The target was the 30S ribosomal protein S24e from a Euryarchaeota archaeon.

Target sequence: MEVIERKENPMLDRVELQFRWDHPDSPTPSLTQMVEATAKAEPGSKKNLIFVKNVNTRFGMARTSGVAIVYGSEESASIEPRYVVERHKAAANSEPEAAVKPPEPPAKPPEAEDQDEEGGGD

Starting binder sequence: GLSPEEREARILERMEKFHDASLAELGKIAAIPKSERSLRERKMYVLYRMAFKFLAKYGKKMTLKMKRDFLHDFMMQSEYVMKNQ

Folding the sequences together gives this model.
């Protein structure tokens, strides 16, 4: 994970990290993996106060970007929408250490554009 | 467009209106027992408290740009809280 920009937001008691993750020989990183990487990139942060948003994957470049939000306290983090909190909880609970792939992927992938340079993708 | 003095006066007026309206809204929520507050009210209460803590600490030091950015940031976060539960 590479931090492109770090912005402190004192009003909201948080740090906002714009990041890029290049994964040429690996699957798209999971939400939990991005939270763990954020915790390493922001010393003193707590994983339960980290929320990853605006995740965008450019499959043709094997590159994932997004914003990691790191709150300074549980009170401040409570402003996060419930669906965001639940998404992170669900990802943490469903991330077994096993290398087992889901036995049945969704019926069809969304039609995502590949990289412009490689004939598709955003 | 507006002169520099007119832009400044607009921002200062917006800050004053923000302060008065937010204090009133915070008071309305504070009057509701904690156990009876909706999820949205609890989140807005926290957001108002963070905003007033920030203003208490930095308000006298804020440039016009910082005031405008503060008003924008609060508006965006408030709308996000109100739309997302």
């Amino acid at each position: 994970m590479e931090v492109i920009e770090r912005k402190e937001n004192p009003m909201l008691d948080r740090v906002e990290l714009q990041f890029r993750w290049d994964h040429p020989d690996s699957p798209t990183p999971s939400l939990t993996q991005m939270v763990e990487a954020t915790a390493k990139a922001e010393p003193g942060s707590k994983k339960n106060l980290i929320f990853v948003k605006n995740v965008n994957t450019r499959f043709g470049m094997a590159r994932t970007s997004g914003v990691a939000i790191v709150y300074g306290s549980e009170e401040s983090a409570s402003i996060e929408p419930r669906y965001v909190v639940e998404r992170h909880k669900a990802a943490a609970n469903s991330e077994p250490e096993a290398a087992v792939k889901p036995p049945e992927p969704p019926a069809k992938p969304p039609e995502a554009e590949d990289q412009d340079e490689e004939g598709g993708g955003d | 467009g507006l002169s520099p003095e007119e832009r400044e006066a607009r921002i200062l007026e917006r800050m004053e209106k923000f302060h008065d309206a937010s204090l009133a809204e915070l008071g309305k929520i504070a009057a509701i027992p904690k156990s009876e507050r909706s999820l949205r009210e609890r989140k807005m209460y926290v957001l108002y408290r963070m905003a007033f803590k920030f203003l208490a600490k930095y308000g006298k030091k804020m440039t016009l740009k910082m005031k405008r950015d503060f008003l924008h940031d609060f508006m965006m976060q408030s709308e996000y809280v109100m739309k997302n539960q």

All structures and binding effects described here were predicted by computation rather than measured.

## Variant 1: D73L

D73L likely made a far poorer binder than the parent sequence. Asp73, in binder helix 3, had only grazed target Asn9 and Met11. Leucine settled against Met11, while binder Asn84 lost contact with target Tyr83. The added nonpolar contact apparently could not replace what aspartate contributed.

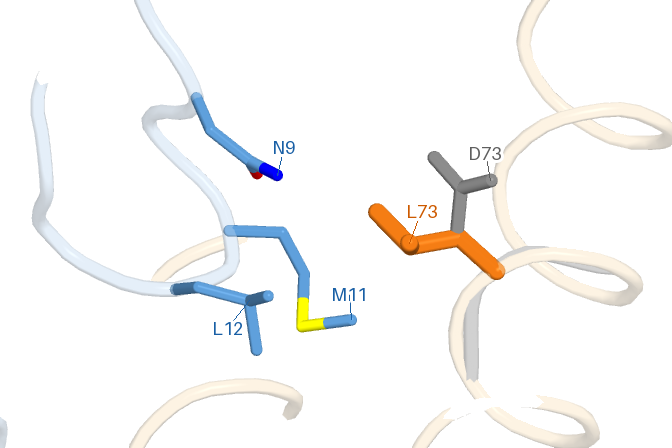
D73L near target Asn9, Met11 and Leu12, with the parent overlaid on the new pose (old side chain gray, new orange, target residues blue). The close-ups each come from a single predicted structure, whose polar contacts are dashed; the discussion ignores those that don't recur across predictions.

## Variant 2: L47Y

With L47Y, the binder's predicted hold on the target loosened sharply. Leu47, in binder helix 2, had lightly touched target Leu12 and Ile79. The variant could not be placed reliably, perhaps because tyrosine was too bulky for this space.

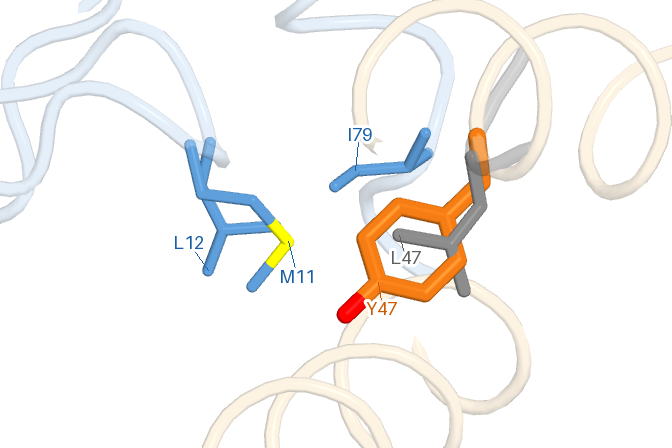
L47Y overlaid on the parent pose, with target Met11, Leu12 and Ile79.

## Variant 3: F54E

The computed consequence of F54E was greatly weakened binding. Phe54, in binder helix 2, had rested against target Pro10 and Met11, and no dependable binding mode emerged with glutamate. A charged group probably suited this nonpolar patch poorly.

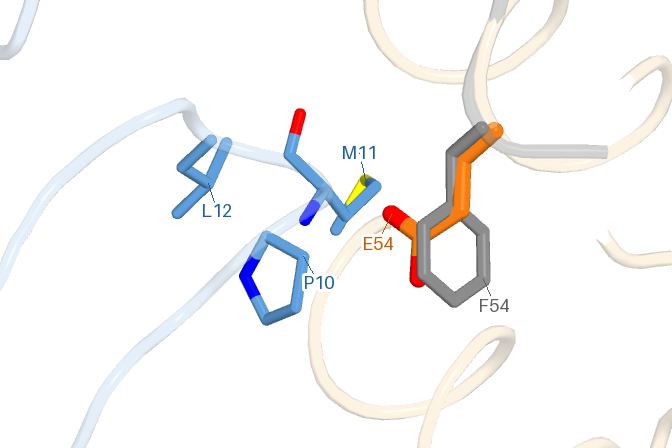
F54E overlaid on the parent pose, with target Pro10, Met11 and Leu12.

## Variant 4: M75R

With M75R, the binder was expected to bind much as before, and the mutation was not kept. Neither side chain at this helix 3 position steadily engaged the target, although the backbone hydrogen bond between binder Gln85 and target Arg82 disappeared.

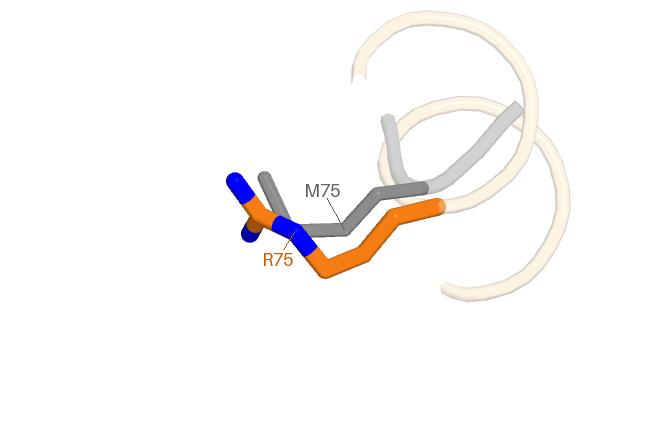
M75R, with no target residue near enough to show.

## Variant 5: Q77A

Q77A gave a poorer predicted binder than the parent sequence. Gln77, in binder helix 3, had lain against target Leu12 and Ile79. Alanine reached only Leu12, suggesting that a longer side chain was needed to span the site.

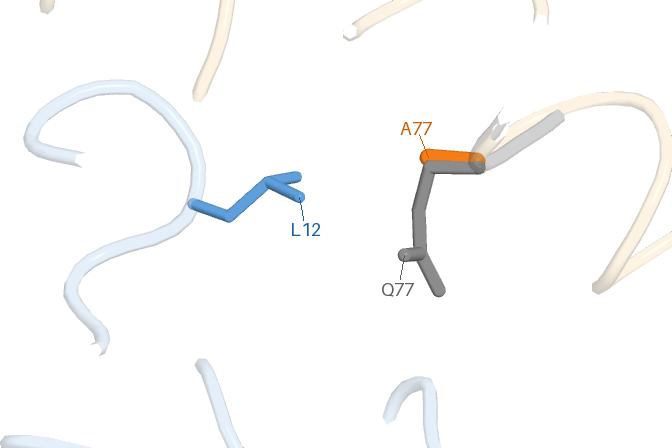
Q77A beside target Leu12, with the parent overlaid on the new pose.

## Variant 6: M50N

With M50N, the modelled hold on the target became much looser. Met50, in binder helix 2, had nestled among target Leu12, Ser76 and Ile79, whereas the variant's placement was uncertain. Short, polar asparagine presumably could not fill this largely hydrophobic site.

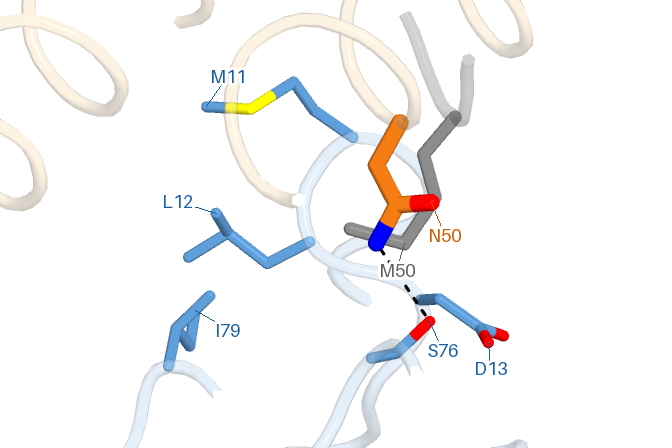
M50N with target Met11, Leu12, Asp13, Ser76 and Ile79.

## Variant 7: Y80R

Y80R resulted in weakened predicted binding. In binder helix 3, arginine kept the tyrosine's contact with target Pro81 and formed a salt bridge to target Asp114, but lay near target Arg14 and Lys53, whose like charges may have repelled it. Binder Phe74, Asn84 and Gln85 also lost their respective contacts with target Met11, Tyr83 and Arg82.

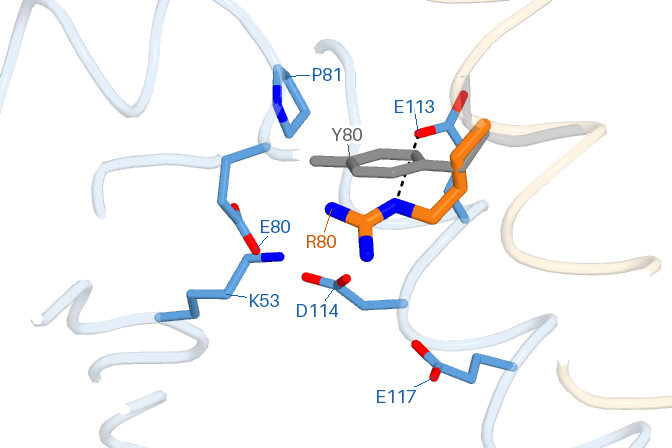
Y80R with target Lys53, Glu80, Pro81, Glu113, Asp114 and Glu117, the parent overlaid on the new pose.

## Variant 8: D73S

With D73S, the binder was predicted to bind less avidly. Serine, like aspartate, only brushed target Asn9 and Met11, and binder Gln85 lost its backbone hydrogen bond to target Arg82. That loss had been tolerated with M75R, so the contacts offered no clear explanation.

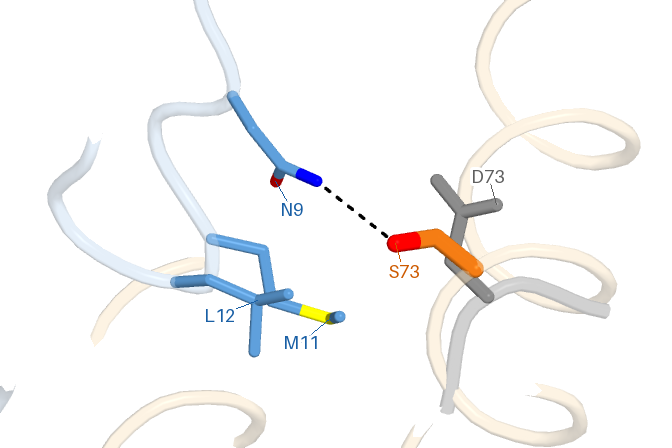
D73S with target Asn9, Met11 and Leu12.

## Variant 9: Y80Q

Y80Q likely made a better binder and was carried into the parent sequence. Glutamine retained the contact with target Pro81, although binder Phe74 parted from target Met11 and binder Gln85 from target Arg82. No new contact explained the gain, but a smaller, neutral side chain may have fitted better near target Lys53.

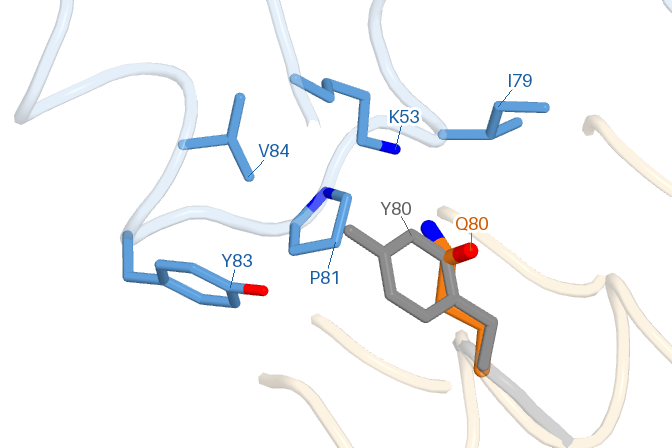
Y80Q with target Lys53, Ile79, Pro81, Tyr83 and Val84.

## Variant 10: Y58F

With Y58F, the predicted hold loosened greatly relative to the new parent sequence. Neither ring at this helix 2 position made a lasting target contact, yet binder Gln80 separated from target Pro81, and binder Asn84 from target Tyr83. The effect was presumably indirect, perhaps reflecting a role for the hydroxyl in the binder's own structure.

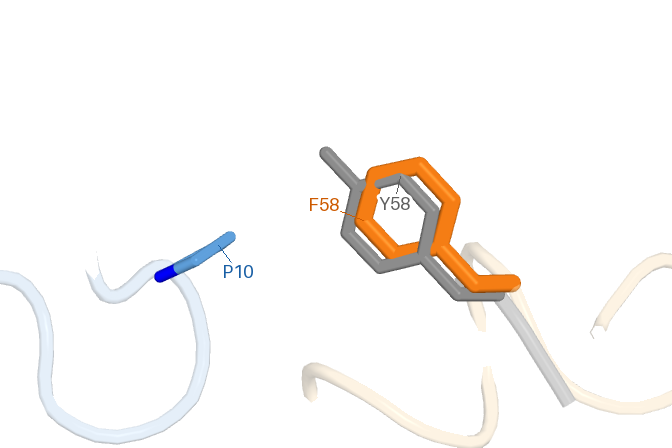
Y58F with target Pro10.

## Variant 11: D73S in the Y80Q background

The modelled consequence of D73S here was severely weakened binding. Aspartate had only skimmed target Asn9 and Met11, whereas serine hydrogen-bonded to Asn9, so the contacts did not account for the decline. Together with D73L and the earlier D73S, the result suggested that the carboxylate itself mattered.

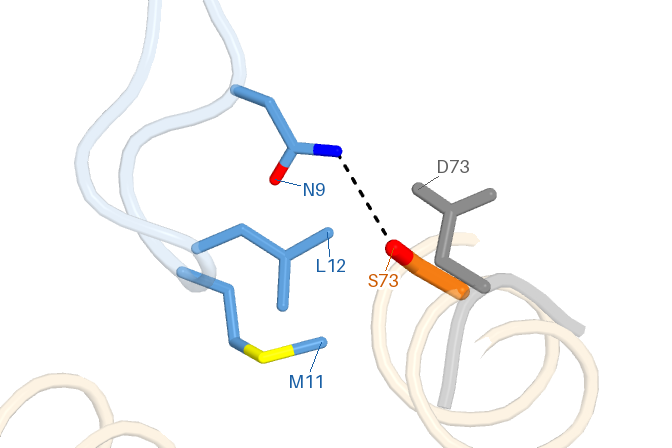
D73S in the Y80Q background, with target Asn9, Met11 and Leu12.

## Variant 12: K43Q

With K43Q, the binder was expected to bind more avidly, and the mutation joined Y80Q in the parent sequence. Lys43, in binder helix 2, had leaned on target Ser78 and Ile79 and hydrogen-bonded to the backbone of target Glu80. Glutamine bonded to the backbones of both Ser78 and Glu80.

Elsewhere, binder Leu47 closed against target Ile79, and binder Gln77 gained hydrogen bonds to target Arg14 and the Ile79 backbone, while binder Gln80 left target Pro81. The shorter amide may have let both helices seat more closely around this stretch of the target.

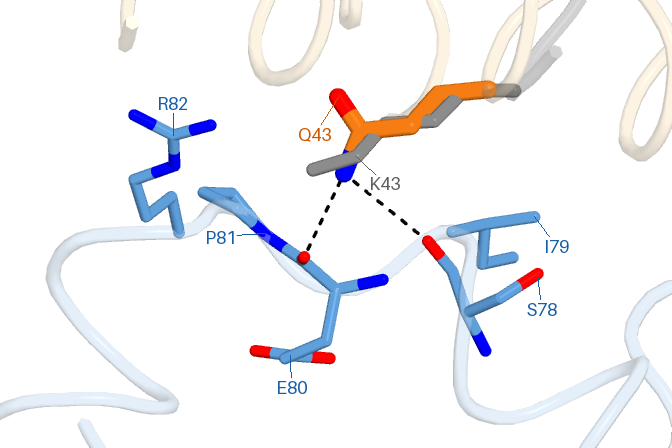
K43Q with target Ser78, Ile79, Glu80, Pro81 and Arg82.

## Variant 13: R49K

R49K was likely on par with the parent sequence and was not adopted. Arg49, in binder helix 2, had formed a salt bridge with target Glu75, whereas lysine found no steady partner. The bridge therefore seemed to contribute little.

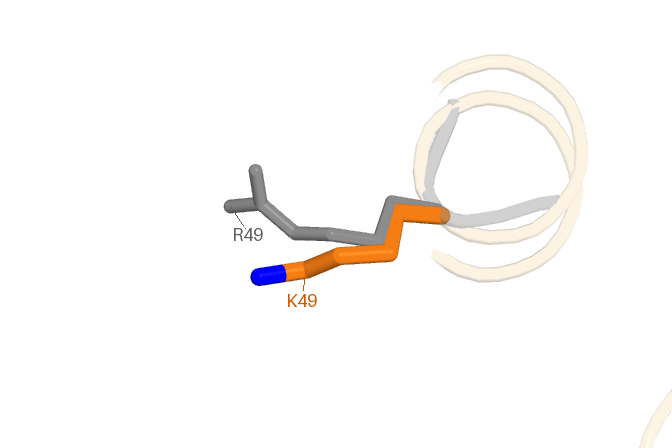
R49K, with the parent overlaid on the new pose and no target residue near enough to show.

## Variant 14: M50L

With M50L, the binder's computed hold slackened. Leucine preserved the contacts with target Ser76 and Ile79 but not Leu12. Hydrophobicity alone seemed insufficient, and the reach of unbranched methionine probably mattered as well.

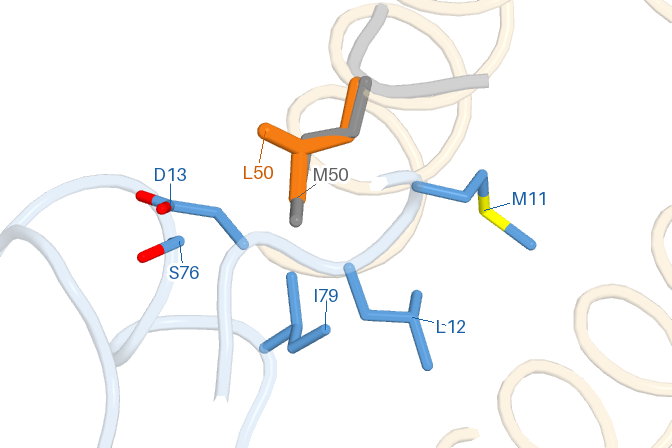
M50L with target Met11, Leu12, Asp13, Ser76 and Ile79.

## Variant 15: K53R

The predicted consequence of K53R was preserved binding, and the parent sequence was retained. The binder's Lys53, in helix 2, had no persistent target contact, and arginine only just reached target Glu75. Binder Asn84 lost contact with target Pro81 at no evident cost.

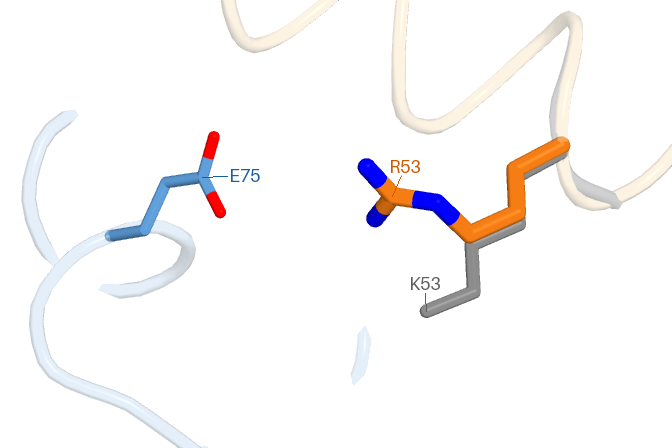
K53R near target Glu75, with the parent overlaid on the new pose.

## Variant 16: Q80Y

With the reversion Q80Y, the binder was expected to bind less avidly. Both side chains hydrogen-bonded to target Lys53, and tyrosine also lay against target Pro81. The extra contact left the decline unexplained, but the preference for glutamine agreed with variant 9.

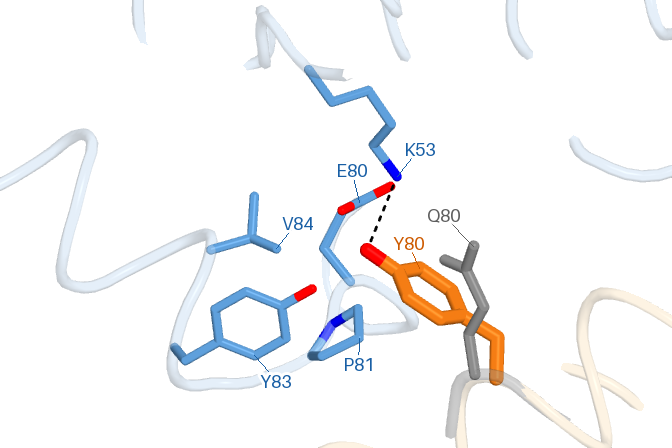
Q80Y with target Lys53, Glu80, Pro81, Tyr83 and Val84.

## Variant 17: A21R

A21R likely left the binder level with the parent sequence and was not carried forward. Neither alanine nor arginine at this helix 1 position engaged the target consistently, as expected for a site outside the interface.

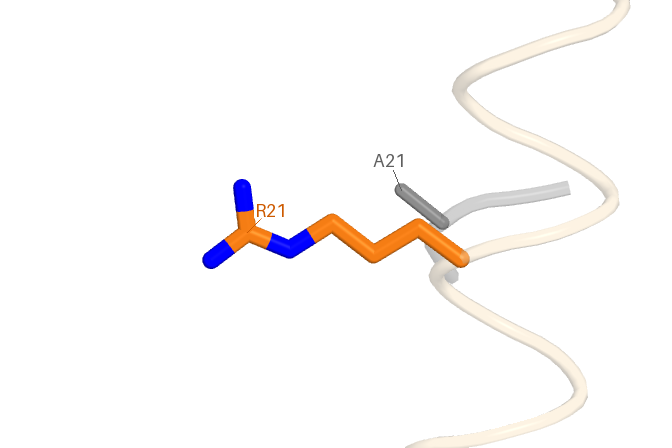
A21R, with no target residue near enough to show.

## Variant 18: F54Y

With F54Y, the predicted hold was essentially unchanged, and phenylalanine was kept. Tyrosine covered target Pro10 and Met11 as phenylalanine had. Set against F54E, this suggested that the ring supplied the useful contact and that a hydroxyl was tolerated.

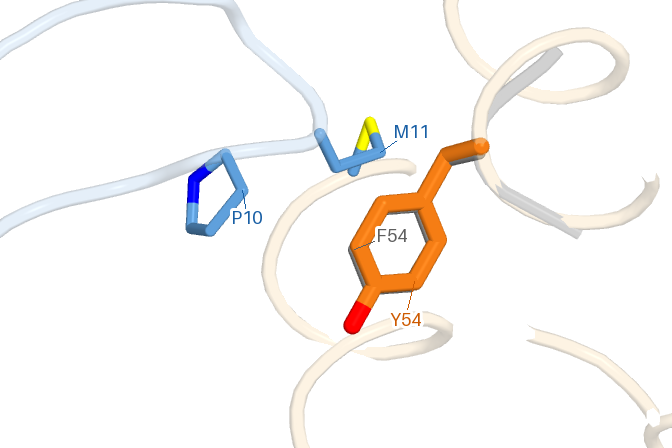
F54Y with target Pro10 and Met11.

## Final design and target preferences

The best design was K43Q/Y80Q, which was predicted to be a far better binder than the starting sequence and had a confidently modelled interface.

Final binder sequence: GLSPEEREARILERMEKFHDASLAELGKIAAIPKSERSLRERQMYVLYRMAFKFLAKYGKKMTLKMKRDFLHDFMMQSEQVMKNQ

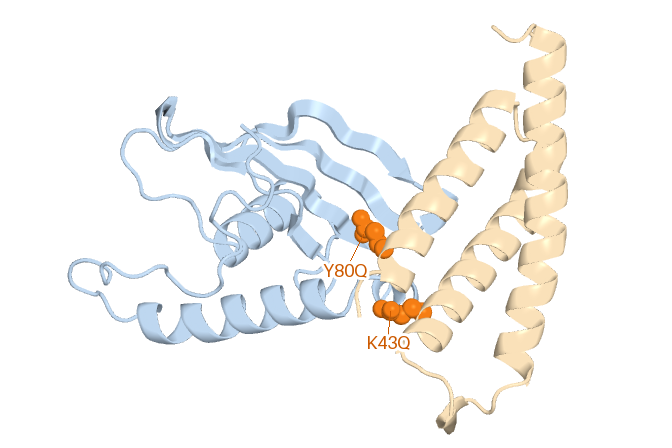
The final complex, with the target pale blue, the binder pale orange and the K43Q/Y80Q side chains as orange spheres.

The predictions favored a hydrophobic core built on binder helices 2 and 3. Long, flexible Met50 spanned target Leu12, Ser76 and Ile79, with binder Val46 and Leu47 also against Ile79. An aromatic ring at binder position 54 covered target Pro10 and Met11, the latter shared with binder Phe70. At the edge, binder Leu39 met target Arg82, and binder Asn84 met target Pro81 and Tyr83.

Around this core, the predictions favored neutral amides on the binder: Gln43 for the backbone of target Ser78 and Glu80, Gln77 for target Arg14 and Ile79, and Gln80 for target Lys53. Aspartate was preferred at binder position 73, where it hydrogen-bonded to target Asn9 in the final model, and tyrosine at 58 despite its lack of steady contact. Binder positions 21, 49, 53 and 75 tolerated the basic residues tried.

The predictions disfavored a short polar or branched residue at binder position 50, a negative charge at 54, a bulky ring at 47, truncation at 77, leucine or serine at 73, loss of the hydroxyl at 58, and arginine or tyrosine at 80.